The starting design is an antibody Fv set against septation protein SpoVG from an unclassified Candidatus Omnitrophota bacterium. Its light chain (LC) lies along a target helix and a neighbouring strand, while its heavy chain (HC) covers the end of that helix and a nearby loop. The structures and changes in binding described here are all predictions, and none is a measurement.

Target, possibly one domain of the protein: MLNFTVKRLYRFDGEGSLKAIADVAIGEEFLVKGFRVVEGKKGIFVSGPQQAGNDGKWYPTAYPLNDEIKKELEKVVMEAFGNGE

Starting design: VH: DVQLQESGPSLVKPSQTLSLTCSVTGDSIRFYFWSWIRKFPGNRLEYMGFVYSSGRARYNPSLKSRISITRDTSKNQYYLDLNSVTTEDTATYYCANGFLYYWGQGTLVTVSA VL: DIVLTQSPATLSVTPGNSVSLSCRASQSVSFLLHWYQQKSHESPRLLIKYADTLHSGIPSRFSGSGSGTDFTLSINSVETEDFGMYFCQQPYNLLSTFGGGTKLEIK

Predicted complex (target, then binder):
């Protein structure tokens, strides 16, 4: 199983839904920037990095290919957000 | 390791303000968010609210304007004030970190005339 | 508010037997469900985080499962030190809520 480590996390205490951004290392050898912790209307969740396309829509730039890895990645980011380190 | 310690009075009269201090060691309260929880007689837990590192707080709606949670980063402490208490506020009060991984020992506060 | 309903309220068990405790949420909380143990005169102790992840230092006889609305804490081969209260908690809303608890007692 791939391991994930949050290398940096920036918190936002403002009124907006964006609560944090995080940079995640994969296997301690590959860094993916721009994971987000978002407070939605139903609750808090992790969203992956995106960039705008020429059509004005947002497209994921890195994402898990199965639910097990997705859950593990989200857990690691959420733990860094909630408890630090 | 993070350690939290509650302090304050164990007896408060009805209509007064209950004021508690949580002292934090092993981590800085300038980071993350920090919580207050209470346990009533009969073992019911109630999440009271939290304070962000910025000092902004959110509160359980059931406590509305009676509650205030503040912090003093220079002392590495955060505080609970609960106004206009009644005997129904008798409980063991806990401070805890963000997602409640670390809890203080708890302090019993009795509200009685 | 997200209501967490724990069942049973009390569970009597002979040491050595296995048990399962239920927590049901009034709406989906995804995998954001934690389990705590609280013994008399002690602070709550985190057992399971994120539905199924064993917290550091917790014996492997404890395990968790579930997602969405239905969650289970399992204790394989209950030991005498396991008796006490068990609570579920959801951090899905930042203003979190707790279940009503299950008391695990000796039969």
């Amino acid at each position: 199983m791939l391991n994930f480590t949050v290398k940096r996390l920036y918190r936002f205490d403002g009124e907006g839904s964006l609560k944090a951004i995080a940079d995640v290392a994969i296997g301690e050898e590959f860094l993916v920037k721009g994971f987000r912790v978002v407070e939605g209307k139903k609750g808090i969740f992790v969203s992956g990095p995106q960039q705008a396309g020429n059509d004005g829509k947002w497209y994921p730039t890195a994402y898990p290919l199965n639910d097990e890895i997705k859950k593990e990645l989200e857990k690691v980011v959420m733990e860094a957000f909630g408890n630090g380190e | 390791d993070v350690q939290l310690q509650e302090s304050g009075p164990s007896l408060v009269k009805p209509s007064q303000t209950l004021s508690l201090t949580c002292s934090v060691t092993g981590d800085s309260i300038r980071f993350y968010f920090w919580s207050w929880i209470r346990k009533f007689p009969g073992n019911r837990l109630e999440y009271m609210g939290f304070v962000y590192s910025s000092g902004r707080a959110r509160y359980n709606p059931s406590l509305k304007s009676r509650i205030s949670i503040t912090r003093d980063t220079s002392k590495n402490q955060y505080y609970l004030d609960l106004n206009s208490v009644t005997t129904e506020d008798t409980a063991t009060y806990y401070c805890a970190n963000g997602f409640l991984y670390y809890w203080g020992q708890g302090t019993l506060v009795t509200v009685s005339a | 508010d997200i209501v967490l309903t724990q069942s049973p309220a009390t569970l009597s068990v002979t040491p050595g037997n296995s048990v399962s405790l239920s927590c049901r949420a009034s709406q989906s909380v995804s995998f954001l469900l934690h389990w705590y143990q609280q013994k008399s005169h002690e602070s709550p102790r985190l057992l399971i985080k994120y539905a199924d992840t064993l917290h550091s230092g917790i014996p492997s006889r404890f395990s968790g499962s579930g997602s969405g609305t239905d969650f289970t804490l399992s204790i394989n081969s209950v030991e005498t030190e396991d008796f006490g209260m068990y609570f579920c908690q959801q951090p899905y809303n930042l203003l979190s809520t707790f279940g009503g608890g299950t008391k695990l007692e000796i039969k």

Numbering is sequential along each chain, and residues without an HC or LC label belong to the target. Each mutant is built on the best design so far, the parent, and compared with it.

We begin with glutamine in place of HC Phe33, which has no steady target contact, and glutamate in place of LC Tyr92, which rests on Lys42 and Gly43 and shares a backbone hydrogen bond with Ile44. The predicted call: far worse. The mutant finds no reliable docking position. Losing either aromatic ring could be responsible.

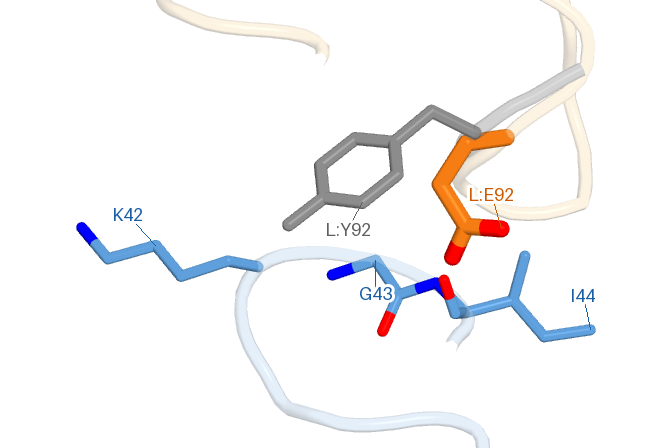
Glutamate in place of LC Tyr92 near Lys42, Gly43 and Ile44, with the old side chain gray, the new one orange and target residues blue. Here and below, any dashes link polar atoms that lie close in one sampled model; the text goes by what most predictions agree on, which may be fewer bonds.

Next come valine in place of HC Tyr32, which lies against Arg11, Asn83 and Gly84, and arginine in place of LC Phe31, which covers Lys71, Glu74 and Lys75. Introducing the pair sharply decreases predicted affinity, and no clear pose emerges. Valine may be too short, or the two lysines may repel arginine.

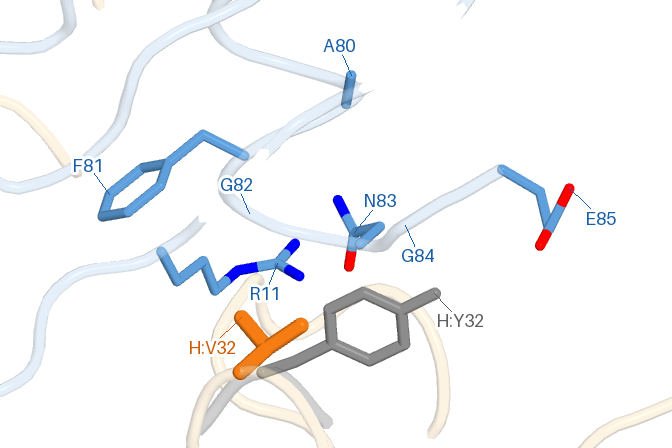
Valine in place of HC Tyr32, with Arg11, Asn83 and Gly84.

Another mutant has aspartate in place of LC Phe31 and glutamate in place of LC Tyr50, whose side chain lies across Lys75, Met78 and Glu79. Swap these in and the design ends up a much weaker predicted binder, with uncertain placement. Acids might seem a match for the helix's lysines, but it carries glutamates too, and both rings that covered it are gone.

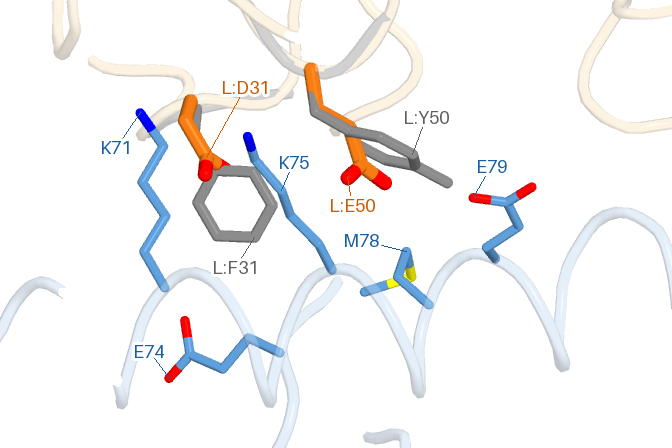
Aspartate in place of LC Phe31 and glutamate in place of LC Tyr50, with Lys71, Glu74, Lys75, Met78 and Glu79.

Now take aspartate in place of LC Pro91, which only grazes Ile44, and isoleucine in place of LC Asn93, which hydrogen bonds to the Lys42 backbone. For this mutant, modelled binding strength shrinks greatly, and the docking is unresolved. Proline may help shape the loop, or the hydrogen bond may be missed.

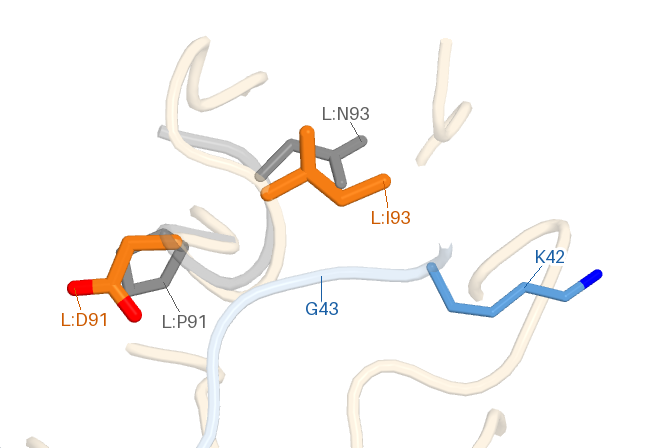
Aspartate in place of LC Pro91 and isoleucine in place of LC Asn93, with Lys42 and Gly43.

In the third HC loop, we have leucine in place of HC Phe99, which contacts Met78, Phe81 and Gly82, and isoleucine in place of HC Tyr101, which touches Asn83. The computed call: about the same, so the parent stays. Leucine sits on Gly82 and Asn83, isoleucine makes no lasting contact, and HC Ser53 loses its bond to Asp13. New contacts may compensate, as LC Gln27 bonds to the Lys42 backbone and LC Leu94 reaches Phe81.

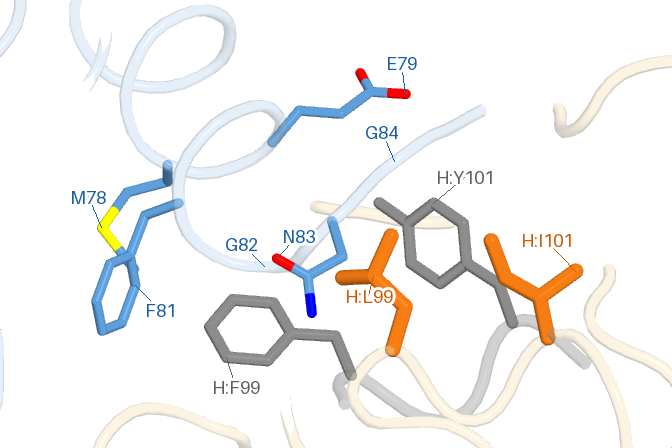
Leucine in place of HC Phe99 and isoleucine in place of HC Tyr101, with Met78, Phe81, Gly82 and Asn83.

Glutamate in place of LC Tyr50 returns, this time alone. Besides covering the helix, the tyrosine hydrogen bonds to the Glu79 backbone. Introducing the glutamate greatly decreases expected affinity and leaves no convincing pose. This substitution is therefore damaging enough by itself, probably because it removes a broad ring and puts a negative charge beside Glu79.

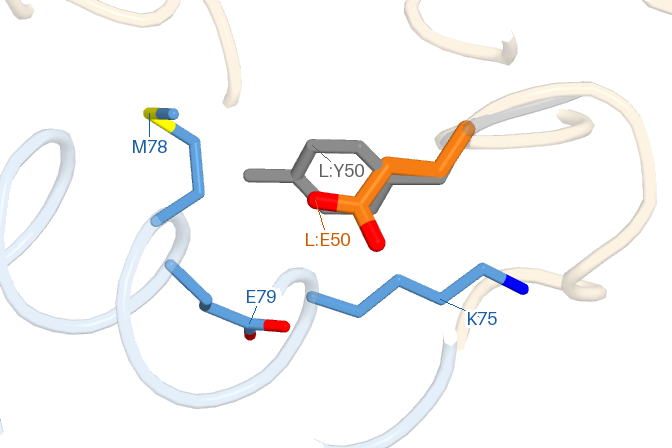
Glutamate in place of LC Tyr50, with Lys75, Met78 and Glu79.

Then comes histidine in place of HC Tyr32, the residue against Arg11, Asn83 and Gly84. Swap it in and the design ends up a stronger predicted binder, becoming the new parent. Histidine hydrogen bonds to Arg11 and lies against it, Gly84 and Glu85. HC Tyr101 and LC Tyr50 each gain a hydrogen bond to Glu79 as well. A compact polar ring seems to suit this polar spot, preserving a flat face while adding a bond.

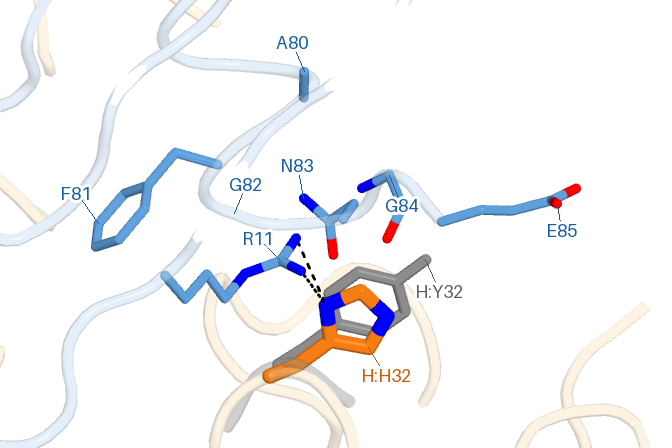
Histidine in place of HC Tyr32, with Arg11, Asn83, Gly84 and Glu85.

The next mutant carries asparagine in place of HC Phe33, which now touches Phe81, and valine in place of LC Thr53, which hydrogen bonds to Lys75. For this pair, predicted binding strength falls steeply, with no dependable pose. Asparagine gives up an aromatic contact and valine lacks threonine's hydroxyl, so either could matter.

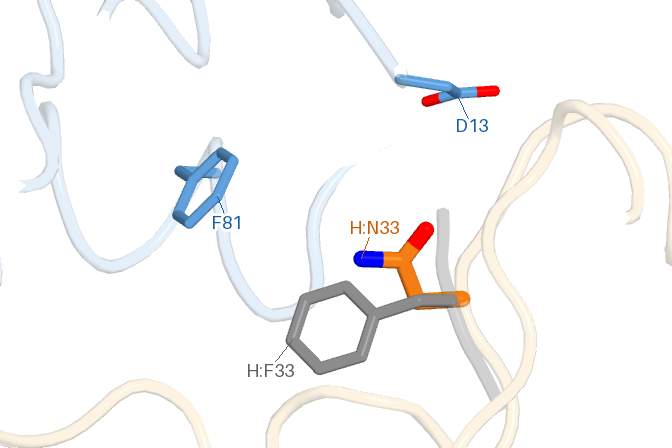
Asparagine in place of HC Phe33, with Asp13 and Phe81.

Tyrosine in place of HC Phe99 adds just a hydroxyl to the ring against Met78, Phe81 and Gly82. The modelled call: worse. Tyrosine keeps all three neighbours, and LC Leu94 picks up Phe81, so the contacts do not explain the drop. Perhaps the hydroxyl is costly to bury on this nonpolar patch.

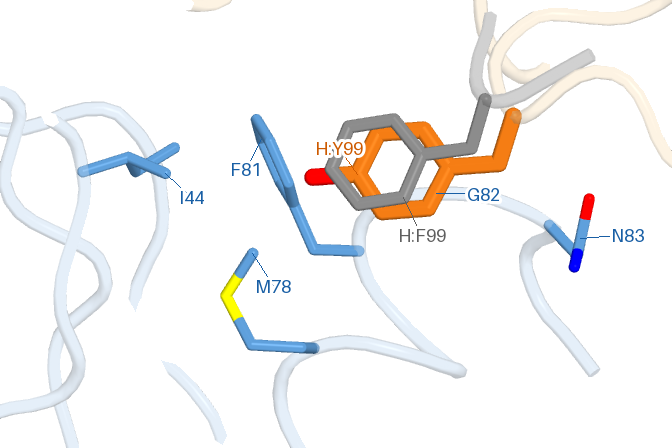
Tyrosine in place of HC Phe99, with Met78, Phe81 and Gly82.

Consider valine in place of LC Tyr92, the residue spanning Lys42 to Ile44. Introducing it cuts predicted affinity heavily, and the complex has no trustworthy arrangement. Valine could in principle make the same backbone bond to Ile44, which suggests that the ring matters, whether by covering Lys42 and Gly43 or by steadying its own loop.

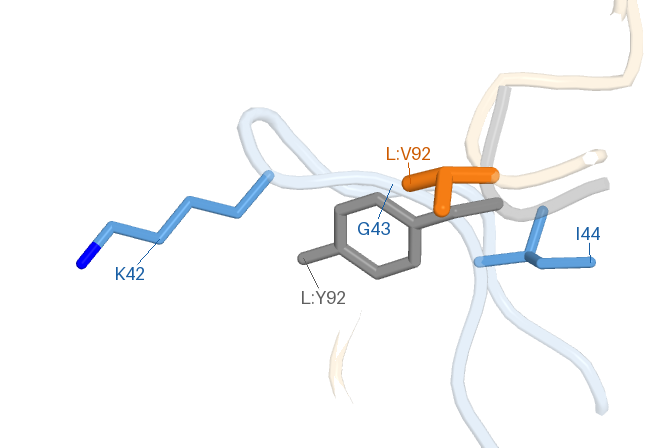
Valine in place of LC Tyr92, with Lys42, Gly43 and Ile44.

That substitution is then paired with valine in place of HC Tyr101, which bonds to Glu79 and touches Asn83. Swap in both and the design ends up a far weaker binder in the model, again without a settled pose. The LC substitution does this alone, so we learn little about HC position 101.

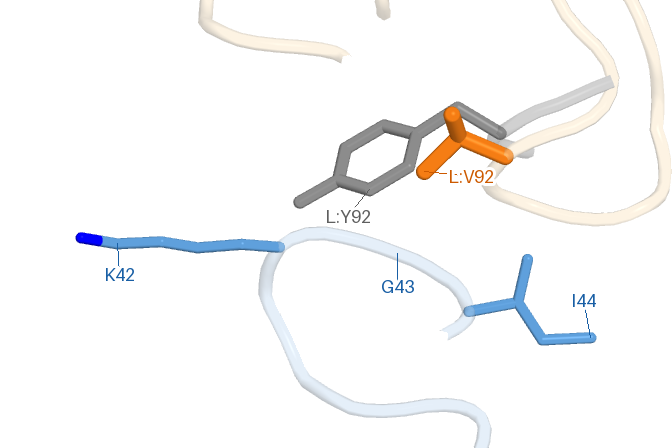
Valine in place of LC Tyr92, with Lys42, Gly43 and Ile44.

Next are serine in place of HC Phe33, on Phe81, and arginine in place of HC Tyr52, on Asp13. For this mutant, expected binding strength shrinks drastically, and no firm placement appears. Arginine could pair with Asp13, but that possibility apparently does not offset the loss of two rings.

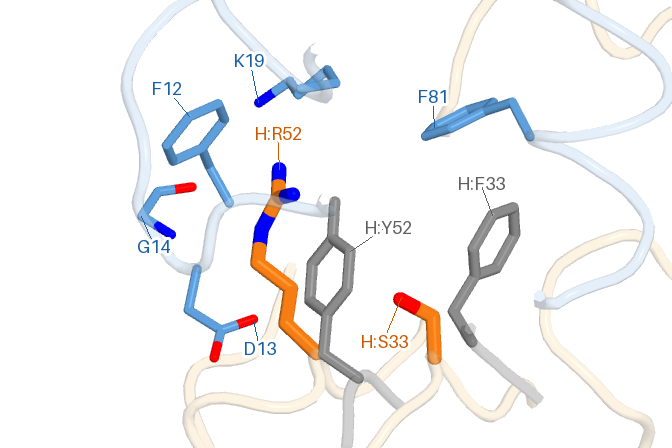
Serine in place of HC Phe33 and arginine in place of HC Tyr52, with Asp13, Lys19 and Phe81.

Tyrosine in place of HC Ser53, a hydrogen bond partner of Asp13, comes with leucine in place of HC Phe99, on Met78, Phe81 and Gly82. The predicted call: worse. Tyrosine leans on Arg11 and leaves Asp13, while leucine shifts to Glu79, Gly82 and Asn83. Among other rearrangements, HC His32 loses its bond to Arg11. Crowding by tyrosine is plausible, since leucine was tolerated earlier, though with a different partner and parent.

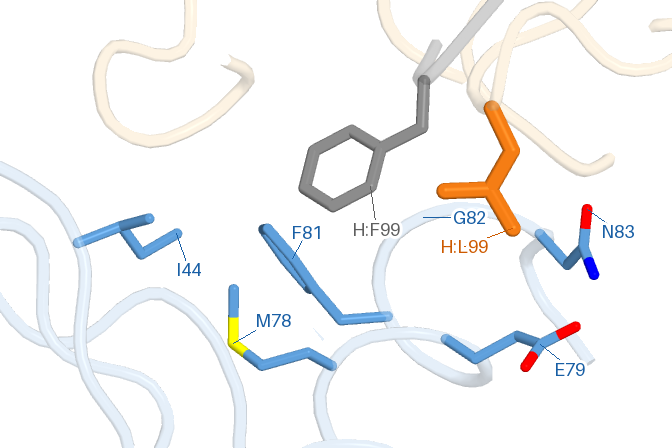
Leucine in place of HC Phe99, with Met78, Glu79, Phe81, Gly82 and Asn83.

Now we have arginine in place of HC Tyr101, beside Glu79 and Asn83, and glutamine in place of LC Asn93, which bonds to the Lys42 backbone. Introducing them increases computed affinity, and this mutant becomes the parent. Arginine forms a salt bridge with Glu79 and keeps Asn83, whereas glutamine merely brushes Lys42. HC His32 also gains Asn83, and LC Leu94 gains Phe81. The charge pair is an attractive explanation, but neither substitution is tested alone.

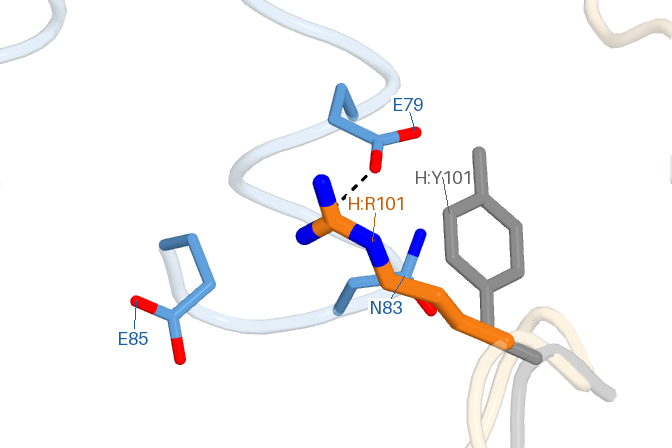
Arginine in place of HC Tyr101, with Glu79, Asn83 and Glu85.

Another pair puts lysine in place of HC Ile29, which has no steady target contact, and tyrosine in place of LC Leu32, which touches Ile44 and Met78. Swap these in and the design ends up a stronger predicted binder, so both are kept. Tyrosine retains those nonpolar contacts and reaches Glu74 with a hydrogen bond. The backbones of HC Lys29 and HC Arg30 bond to Arg11, and HC Arg30 also bonds to the backbones of Asn83 and Gly84, although HC His32 and HC Phe99 shed some packing. Tyrosine's longer reach and a repositioned HC loop may both contribute.

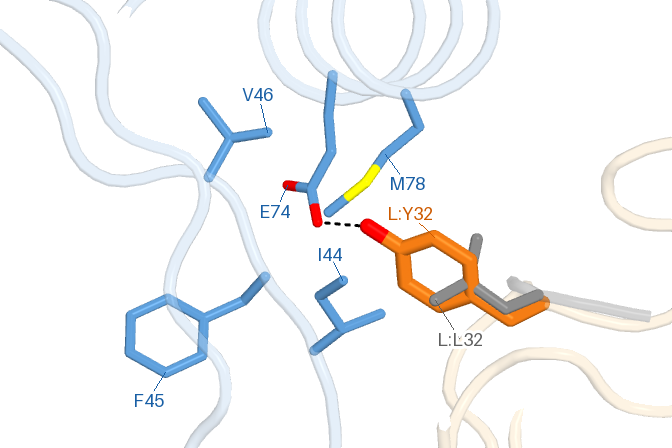
Tyrosine in place of LC Leu32, with Ile44, Glu74 and Met78.

This mutant is the best design overall, predicted to bind far better than the start and with a confidently modelled interface. It carries HC Lys29, HC His32, HC Arg101, LC Tyr32 and LC Gln93.

Final design: VH: DVQLQESGPSLVKPSQTLSLTCSVTGDSKRFHFWSWIRKFPGNRLEYMGFVYSSGRARYNPSLKSRISITRDTSKNQYYLDLNSVTTEDTATYYCANGFLRYWGQGTLVTVSA VL: DIVLTQSPATLSVTPGNSVSLSCRASQSVSFYLHWYQQKSHESPRLLIKYADTLHSGIPSRFSGSGSGTDFTLSINSVETEDFGMYFCQQPYQLLSTFGGGTKLEIK

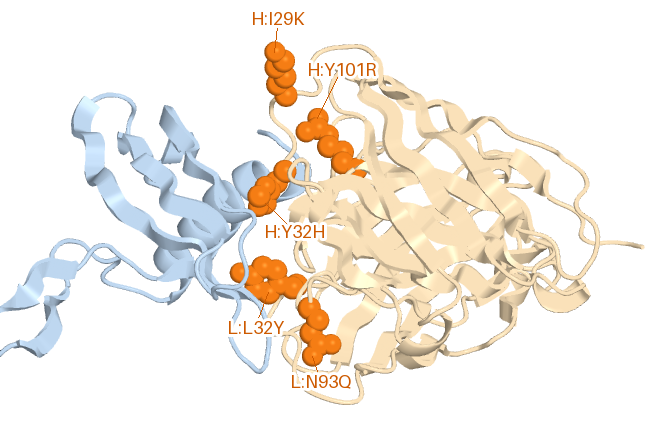
The final complex, with the target pale blue, the binder pale orange and side chains that differ from the start as orange spheres.

The predictions favor aromatic cover along the target helix, with polar groups where they can find partners. LC Phe31, LC Tyr32 and LC Tyr50 span Lys71 to Glu79, and the tyrosines add hydrogen bonds. Around them, LC Asp52 pairs with Lys71 and Lys75, and LC Lys49 with Glu79. On the neighbouring strand, the models prefer tyrosine at LC position 92.

Near Phe81 and Gly82, they favor a nonpolar side chain at HC position 99, with phenylalanine ahead of tyrosine. Arg11 and the target's tail suit histidine at HC position 32 and backbone hydrogen bonds from its loop. Arginine fits HC position 101, though in the final model it holds Asn83 and the Glu79 salt bridge is no longer seen.

The clearest things to avoid are glutamate at LC position 50, valine at LC position 92 and an added hydroxyl at HC position 99. Replacing HC Phe33 or LC Phe31 with polar or charged residues also looks risky, although those substitutions appear only in pairs. Overall, the predictions favor keeping the rings that cover this target and adding polar contacts around them.